# Reading an antibody interface: an Fv against a DUF1652 protein

The target is a DUF1652 domain-containing protein from Pseudomonadota, and the binder is an antibody Fv. Every structure and binding effect here comes from computation, and none from measurement.

Target sequence: MYSKTELQRVLETAFLPSKCECGLAPNDSLSVKLINPSSGEIELYVASIPVSDLSTSRAIAQVVLSLKEQRDLMAQMTLSMRRLA

Starting design: VH: EVQLVESGGNLVQPGGSLRLSCEVSGFTLSLYDMSWVRQAPGQGLEWLSIIELDDSKDYAESVKDRFTISRPDSKNTLYLQMNSLRAEDTGTYFCARDLIGDTIHMDVWGQGTTVTVSS VL: DIQMTQSPSSLSASVGDRVTITCQASQDIRYALNWYQQKPGKAPKLLIYGATSLQTGVSSKFSGSGSGTHFTLTISSLQPEDIATYYCQQSFGDTFSFGGGTKVEIK

Modelled complex:
Amino acid sequence: MYSKTELQRVLETAFLPSKCECGLAPNDSLSVKLINPSSGEIELYVASIPVSDLSTSRAIAQVVLSLKEQRDLMAQMTLSMRRLA
Amino acid sequence: EVQLVESGGNLVQPGGSLRLSCEVSGFTLSLYDMSWVRQAPGQGLEWLSIIELDDSKDYAESVKDRFTISRPDSKNTLYLQMNSLRAEDTGTYFCARDLIGDTIHMDVWGQGTTVTVSS
Amino acid sequence: DIQMTQSPSSLSASVGDRVTITCQASQDIRYALNWYQQKPGKAPKLLIYGATSLQTGVSSKFSGSGSGTHFTLTISSLQPEDIATYYCQQSFGDTFSFGGGTKVEIK
């Protein structure tokens, strides 16, 4: 079993170059905030990821992949809206 | 600078035992997953074992119950204890650091240490 | 265990050629596929992780694509320093298996 401290440390380094702020959340969960290192804008915020979804290195990697996909979708939608403006 | 240096490779008879060491520098060993990979002469790579951040371990079926991965606290050294050695265990043994990103991947490798199992 | 099948097992190409190596998984592994380069007598070197992500310090002549069960590594312009054996490796399952390797040579 990984400790919440170990999970926070892993998650905070898994999204470079994006800055990741990983915090404690209720109900044995963690929060993840991905921040653009150049602009400081929030790229993605997920309020609650159950620690049970992070039980192995492989499970952690799958969550990281899913969050990167969500961040990239948000970025593409933002770029599309700016082009239309 | 991140470095991994394997040692302990030797000539050993079938049925014997050998312990490989992987000395690390440039990073804190306990904060990373670590893997052992081997390569028989003229052959491809074979993953053998991983030790995860919480010291949980997995092994390839070919070495399960014969090999033990470990990293004692307060040392910058990863070990592979190899028991009941067989001729097919002959090869070069690499340690590697695993990163956890969108997949687990071996980002830094040692130069390898050679094990020969011969009667 | 997840079986990784690499093809071709070896190839020869001319300097400047675009080279493509393929890797197939025995089950869906999403994007959990890495590519390594190994030159004779040397340790392997990570090129691509997560099927498509270029490792820091690796030339952009290398690119990866694919997901699920079919993956490719492409070398955009083959040079003498690219003579090596290339391995795919999955990290989806409980064990991490490598493909059999593809030996790349210059004609």

The prefixes H: and L: mark the binder's heavy and light chains, each numbered sequentially. Unprefixed residues belong to the target.

The Fv sits mainly on the helix running from S57 to E69. In CDR-H3, H:I100 packs against V10, S57, I60 and A61, H:I104 against S57 and R58, and H:D102 against L65 and K68. H:D33 and H:E52 hydrogen-bond to S57, while H:L53 and H:D54 meet the target's N-terminus and H:L31 rests on R9. The light chain reaches R58 through L:G93 and L:F96, and L65 through L:R30 and L:Y31.

Each step edits the parent sequence, meaning the best design so far, and is compared with it.

## Step 1: H:D102I and L:S91M

The pair H:D102I and L:S91M is worth a look, because it doesn't move predicted binding. In CDR-H3, isoleucine gives up aspartate's salt bridge to K68 but keeps the packing on L65 and K68 and adds V64. Hydrophobic contact may compensate for the lost charge pair. Position L:91, in CDR-L3, only grazes R58 with either side chain. The parent sequence stays.

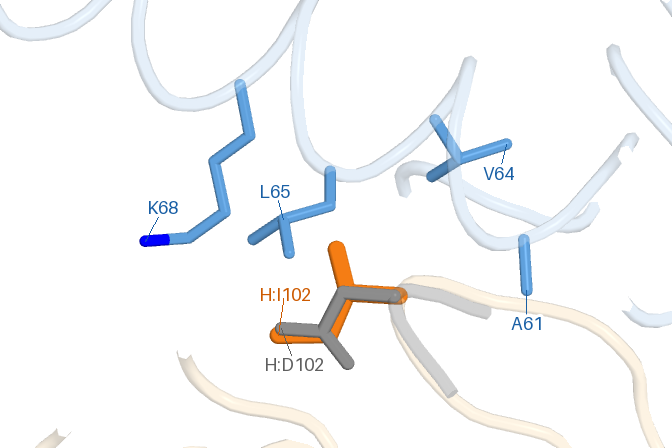
H:D102I near A61, V64, L65 and K68, with the old side chain gray, the new one orange and target residues blue. Here and below, any dashes link polar atoms that lie close in one sampled model; the description keeps to bonds found in a majority of the models.

## Step 2: H:G101A

It would seem that H:G101A leaves predicted affinity higher. The CDR-H3 glycine only brushes A14, A61 and V64, whereas alanine packs against A14. Its methyl group probably fills a small hydrophobic gap, and may also stiffen the loop. The edit joins the parent sequence.

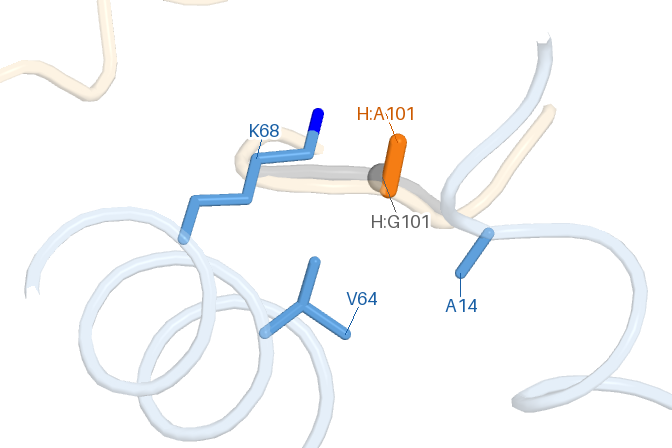
H:G101A with A14, V64 and K68.

## Step 3: H:T103R

Swapping in H:T103R is expected to leave a much weaker binder. The CDR-H3 threonine lies just at the edge of A61, and with arginine the complex cannot be modelled reliably. A long, charged side chain may have no room against this helix. The edit is dropped.

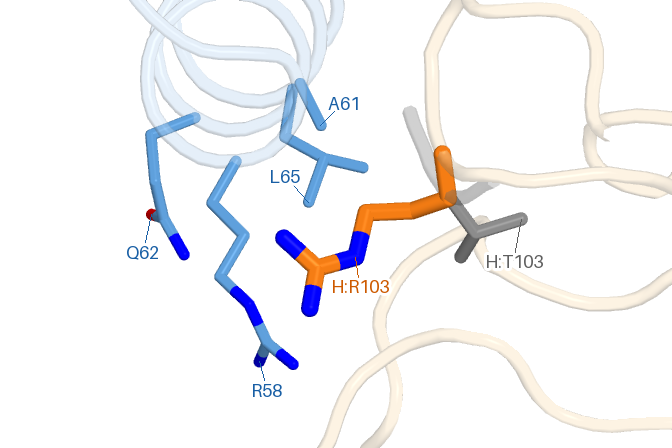
H:T103R with R58, A61, Q62 and L65.

## Step 4: H:T103S and L:Y49L

The modelled complex bearing H:T103S and L:Y49L is likely looser than the parent's. The threonine skims A61 and the framework tyrosine skims L16, but neither smaller replacement keeps a lasting contact. L:F96 also loses its packing on R58. These peripheral residues may support their neighbours, though their separate effects are unknown. Neither edit is kept.

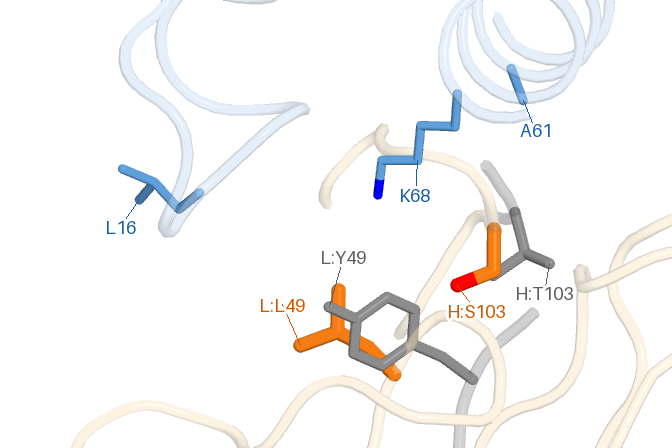
L:Y49L and H:T103S with L16, A61 and K68.

## Step 5: H:I104K

H:I104K deserves attention, because it severely impairs predicted binding. The CDR-H3 isoleucine packs on S57 and R58, while the lysine variant has no dependable docked structure. Replacing a compact, branched hydrophobe with a positive charge beside R58 plausibly costs packing and adds repulsion. Isoleucine stays.

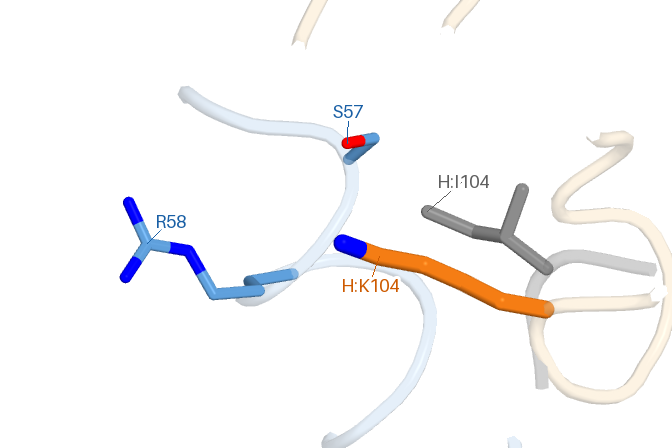
H:I104K with S57 and R58.

## Step 6: H:L31D

H:L31D appears to leave computed affinity where it was. In CDR-H1, leucine packs against R9, and aspartate forms a salt bridge with it instead. Arginine offers both a hydrocarbon stem and a charged tip, and using either seems about equally useful here. The parent sequence is unchanged.

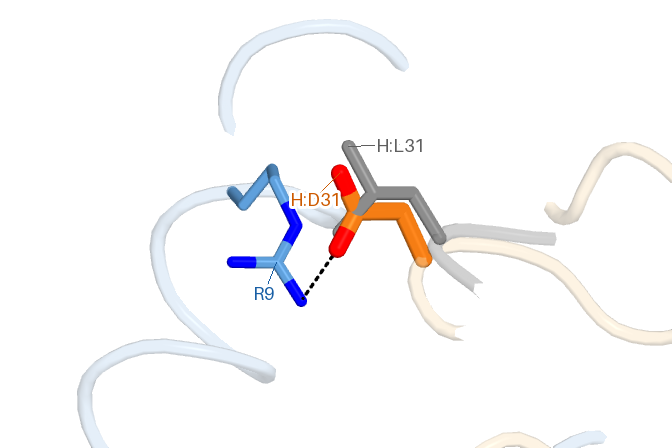
H:L31D with R9.

## Step 7: H:E52R

Introducing H:E52R is predicted to make a far weaker binder. In the parent, this CDR-H2 glutamate hydrogen-bonds to Y2 and S57, including the S57 backbone, and forms a salt bridge with R58. With arginine, no trustworthy binding mode emerges. The charge reversal probably removes needed hydrogen-bond acceptors and repels R58. Glutamate is retained.

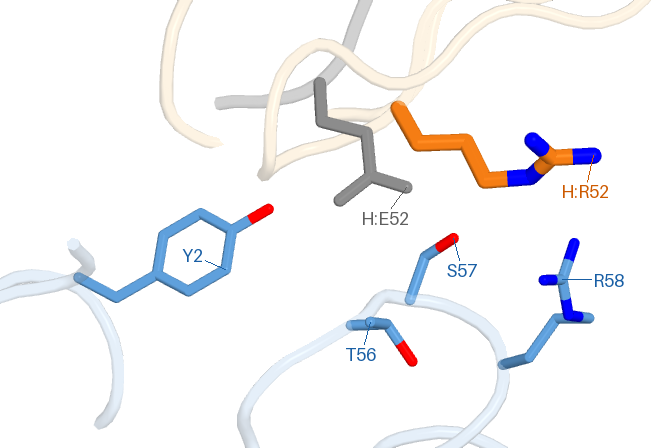
H:E52R with Y2, T56, S57 and R58.

## Step 8: H:I104L

With H:I104L, the predicted complex is likely looser than the parent's. Leucine still packs on S57 and R58, but L:F96 no longer packs on R58. The two isomers differ in where they branch, so shape seems to matter as well as hydrophobicity, perhaps by positioning R58 for the light chain. The edit is set aside.

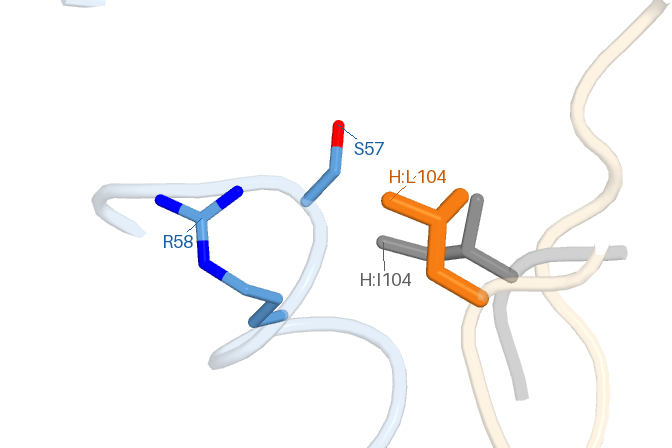
H:I104L with S57 and R58.

## Step 9: H:L31I

H:L31I merits a look, because it makes no clear difference to predicted binding. Isoleucine keeps leucine's packing on R9 and gains a backbone hydrogen bond to it. That bond brings no evident benefit, and the position appears tolerant of different shapes. The parent sequence stands.

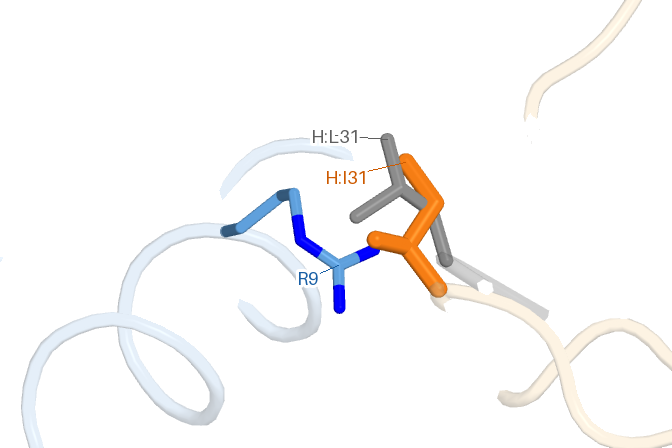
H:L31I with R9.

## Step 10: H:D102S and L:D94E

It would seem that H:D102S with L:D94E leaves computed affinity lower. Serine keeps the packing on L65 but loses both the packing and the salt bridge with K68, without the V64 contact that isoleucine offered in step 1. Position L:94, in CDR-L3, remains on the fringe of R58. Losing K68 is a plausible cause, although the pair does not isolate it. The pair is dropped.

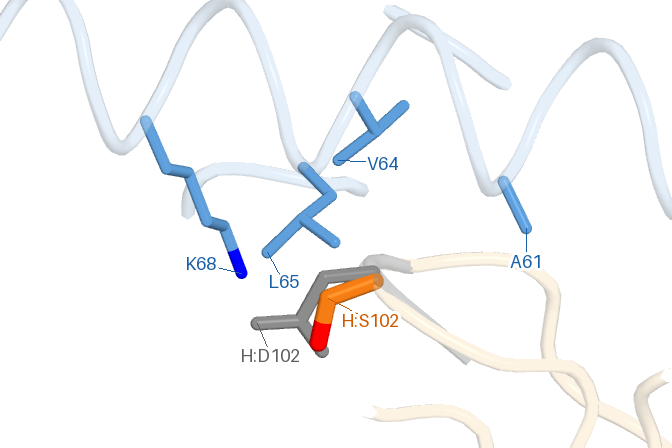
H:D102S with A61, V64, L65 and K68.

## Step 11: H:A101F and H:D102Y

Swapping in H:A101F and H:D102Y is expected to leave a much weaker binder. The parent's alanine fits against A14 and its aspartate pairs with K68, but the variant cannot be placed on the target with confidence. Adjacent aromatic rings may be too bulky for this part of CDR-H3, and either could be responsible. Neither is carried forward.

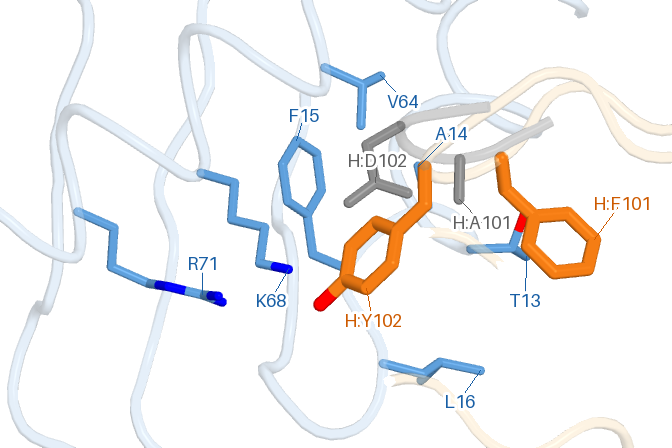
H:A101F and H:D102Y with T13, A14, F15, L16, V64, K68 and R71.

## Step 12: L:F92Y

The modelled complex bearing L:F92Y is likely no different in strength from the parent's. The CDR-L3 phenylalanine hardly reaches R58 and Q62. Tyrosine packs on Q62 and makes a backbone hydrogen bond to it, and L:R30 also bonds to Q62. Such polar contacts may only replace bonds to water. The parent sequence stays.

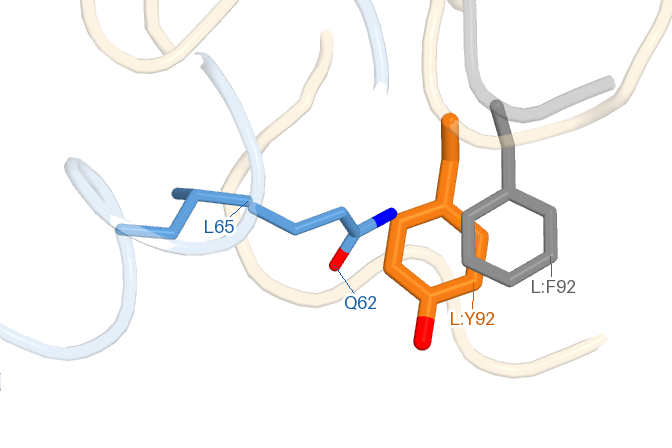
L:F92Y with Q62 and L65.

## Step 13: H:I104Q

H:I104Q is worth examining, because it sharply impairs predicted binding. Glutamine keeps isoleucine's packing on S57 but loses R58, and a new hydrogen bond from L:R30 to Q62 does not make up the difference. Since glutamine is neutral, charge repulsion cannot be the whole story at this position, and a nonpolar fit seems important. The edit is dropped.

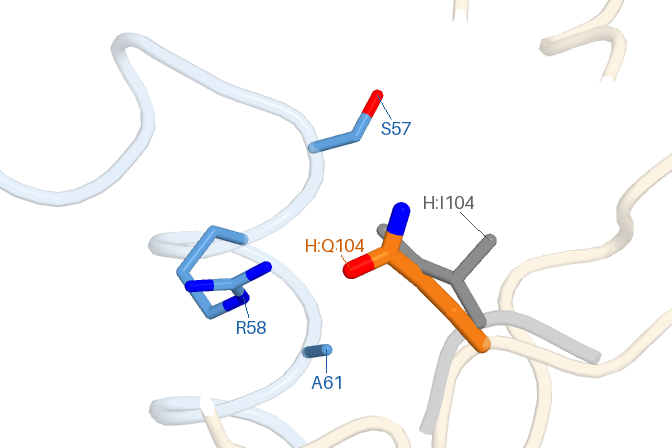
H:I104Q with S57, R58 and A61.

## Step 14: H:L53F and L:F92D

Together, H:L53F and L:F92D appear to leave predicted affinity much lower. In CDR-H2, phenylalanine extends leucine's contact with Y2 to M1, T56 and S57. The light-chain aspartate hydrogen-bonds to Q62, which phenylalanine only brushed.

Contacts shift elsewhere too. H:E52 gains packing on R58, L:R30 bonds to Q62 but loses its salt bridge to E69, and H:D102 leaves L65 and takes over A14 from H:A101. The local gains may come at the price of a poorer overall seating. Neither edit is kept.

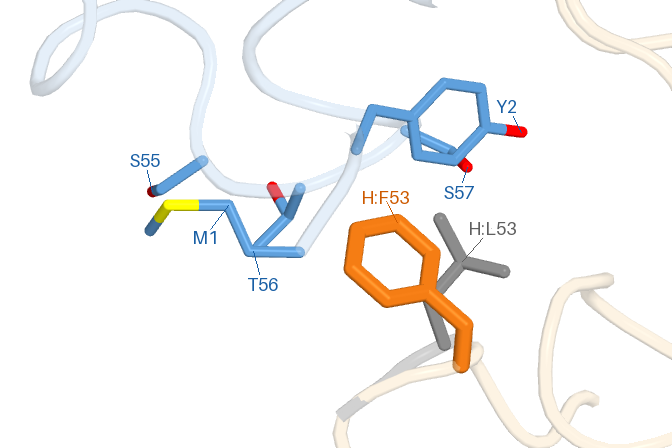
H:L53F with M1, Y2, S55, T56 and S57, the old binder laid onto the new pose.

## Step 15: H:I104W and L:S91K

Introducing H:I104W and L:S91K is predicted to make a far weaker binder. Tryptophan still packs on S57 and R58, but H:I100 loses A61. Lysine makes no persistent contact where serine grazed R58. The large ring may displace CDR-H3, and a positive charge near R58 may also hurt. The parent sequence stands.

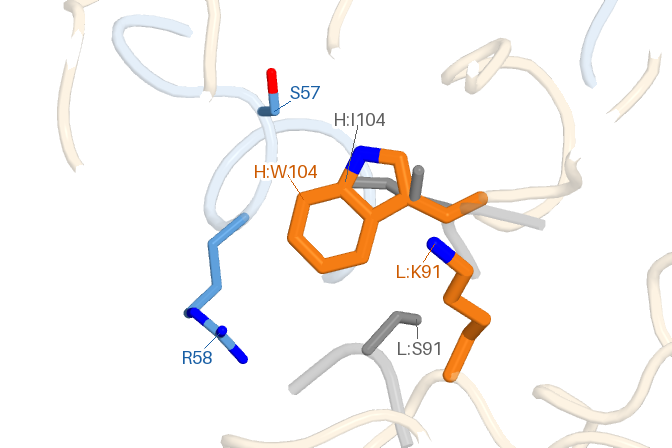
H:I104W and L:S91K with S57 and R58.

## Step 16: H:I104L and L:D94N

With H:I104L and L:D94N, the predicted complex is likely much looser than the parent's. Leucine now packs on R58 and A61, leaving S57, while asparagine turns a marginal contact with R58 into a backbone hydrogen bond. The drop exceeds that for H:I104L alone, so removing the negative charge near R58 may add to the cost. Both edits are dropped.

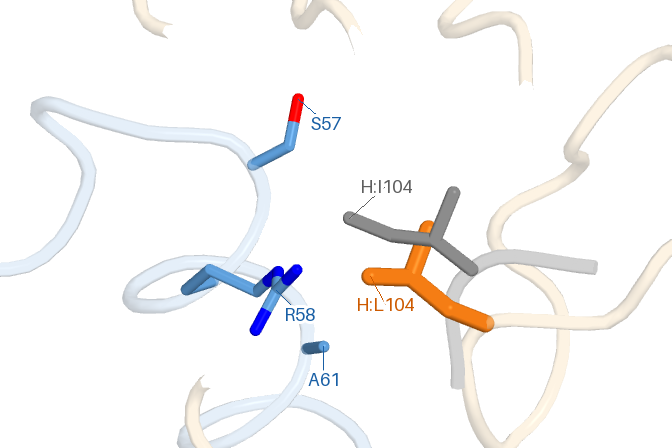
H:I104L with S57, R58 and A61.

## Step 17: L:Y31K and L:D94E

The pair L:Y31K and L:D94E is worth a look, because it improves predicted binding. The contacts do not explain why. In CDR-L1, lysine packs on L65 as tyrosine did. Glutamate, like aspartate, only grazes R58, and H:E52 loses its salt bridge to that residue. Lysine might benefit from the charge of nearby E69, but no salt bridge between them appears, and neither edit is tested alone. Both join the parent sequence.

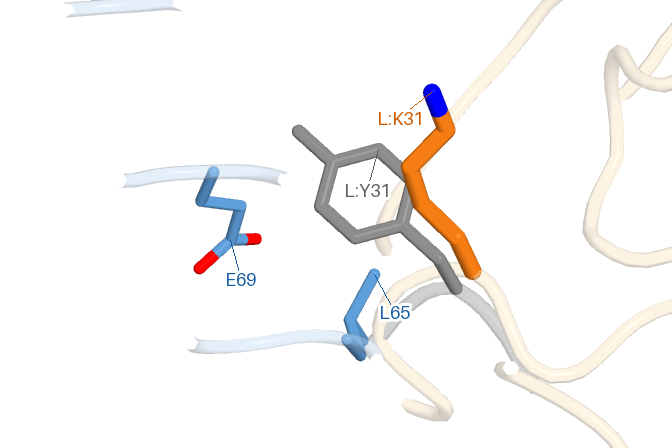
L:Y31K with L65 and E69.

## Step 18: H:L31D

On the new parent sequence, H:L31D would seem to leave computed affinity where it was. Here leucine packs on R9 and makes a backbone hydrogen bond to it. Aspartate keeps the packing and exchanges that bond for a salt bridge, apparently an even trade, as in step 6. Leucine stays.

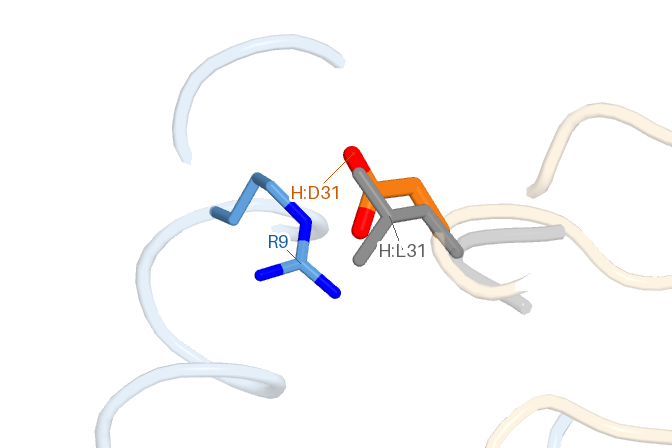
H:L31D with R9.

## The resulting design

The best design carries H:G101A, L:Y31K and L:D94E. It is predicted to bind far better than the starting design, and its interface is modelled with confidence. Most original contacts remain, and the additions include H:A101 packing on A14, a salt bridge from H:D58 to R58 and a hydrogen bond from L:R30 to S66.

Final design: VH: EVQLVESGGNLVQPGGSLRLSCEVSGFTLSLYDMSWVRQAPGQGLEWLSIIELDDSKDYAESVKDRFTISRPDSKNTLYLQMNSLRAEDTGTYFCARDLIADTIHMDVWGQGTTVTVSS VL: DIQMTQSPSSLSASVGDRVTITCQASQDIRKALNWYQQKPGKAPKLLIYGATSLQTGVSSKFSGSGSGTHFTLTISSLQPEDIATYYCQQSFGETFSFGGGTKVEIK

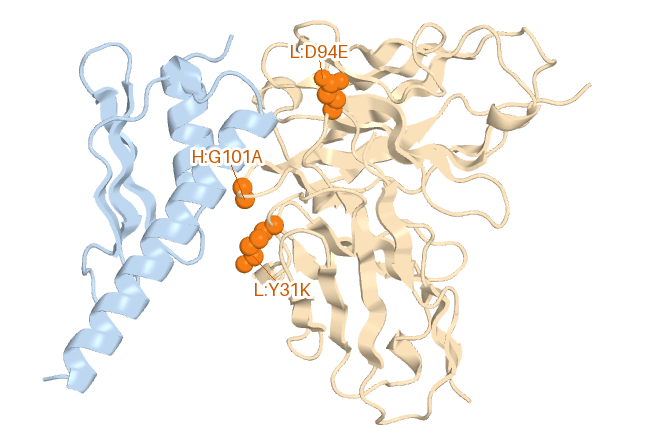
The whole final complex, with the target pale blue, the binder pale orange and the side chains that differ from the start as orange spheres.

## What this target wants

The predictions favor a close fit around S57 and R58. H:104 prefers isoleucine to every replacement tried, even leucine, and H:52 prefers glutamate's hydrogen-bond acceptors to arginine. H:I100, H:D33 and L:F96 also carry contacts here, although none is varied.

Along the rest of CDR-H3, the predictions favor alanine at H:101 against A14, threonine at H:103, and a side chain at H:102 that engages K68, whether aspartate or possibly isoleucine. In the light chain, they favor lysine at L:31 together with glutamate at L:94. The edges allow more choice: H:31 accepts leucine, isoleucine or aspartate against R9, and L:92 accepts phenylalanine or tyrosine.

The changes to avoid, on these predictions, are new positive charges near R58, bulky residues in CDR-H3, and added contacts that unsettle the rest of the interface.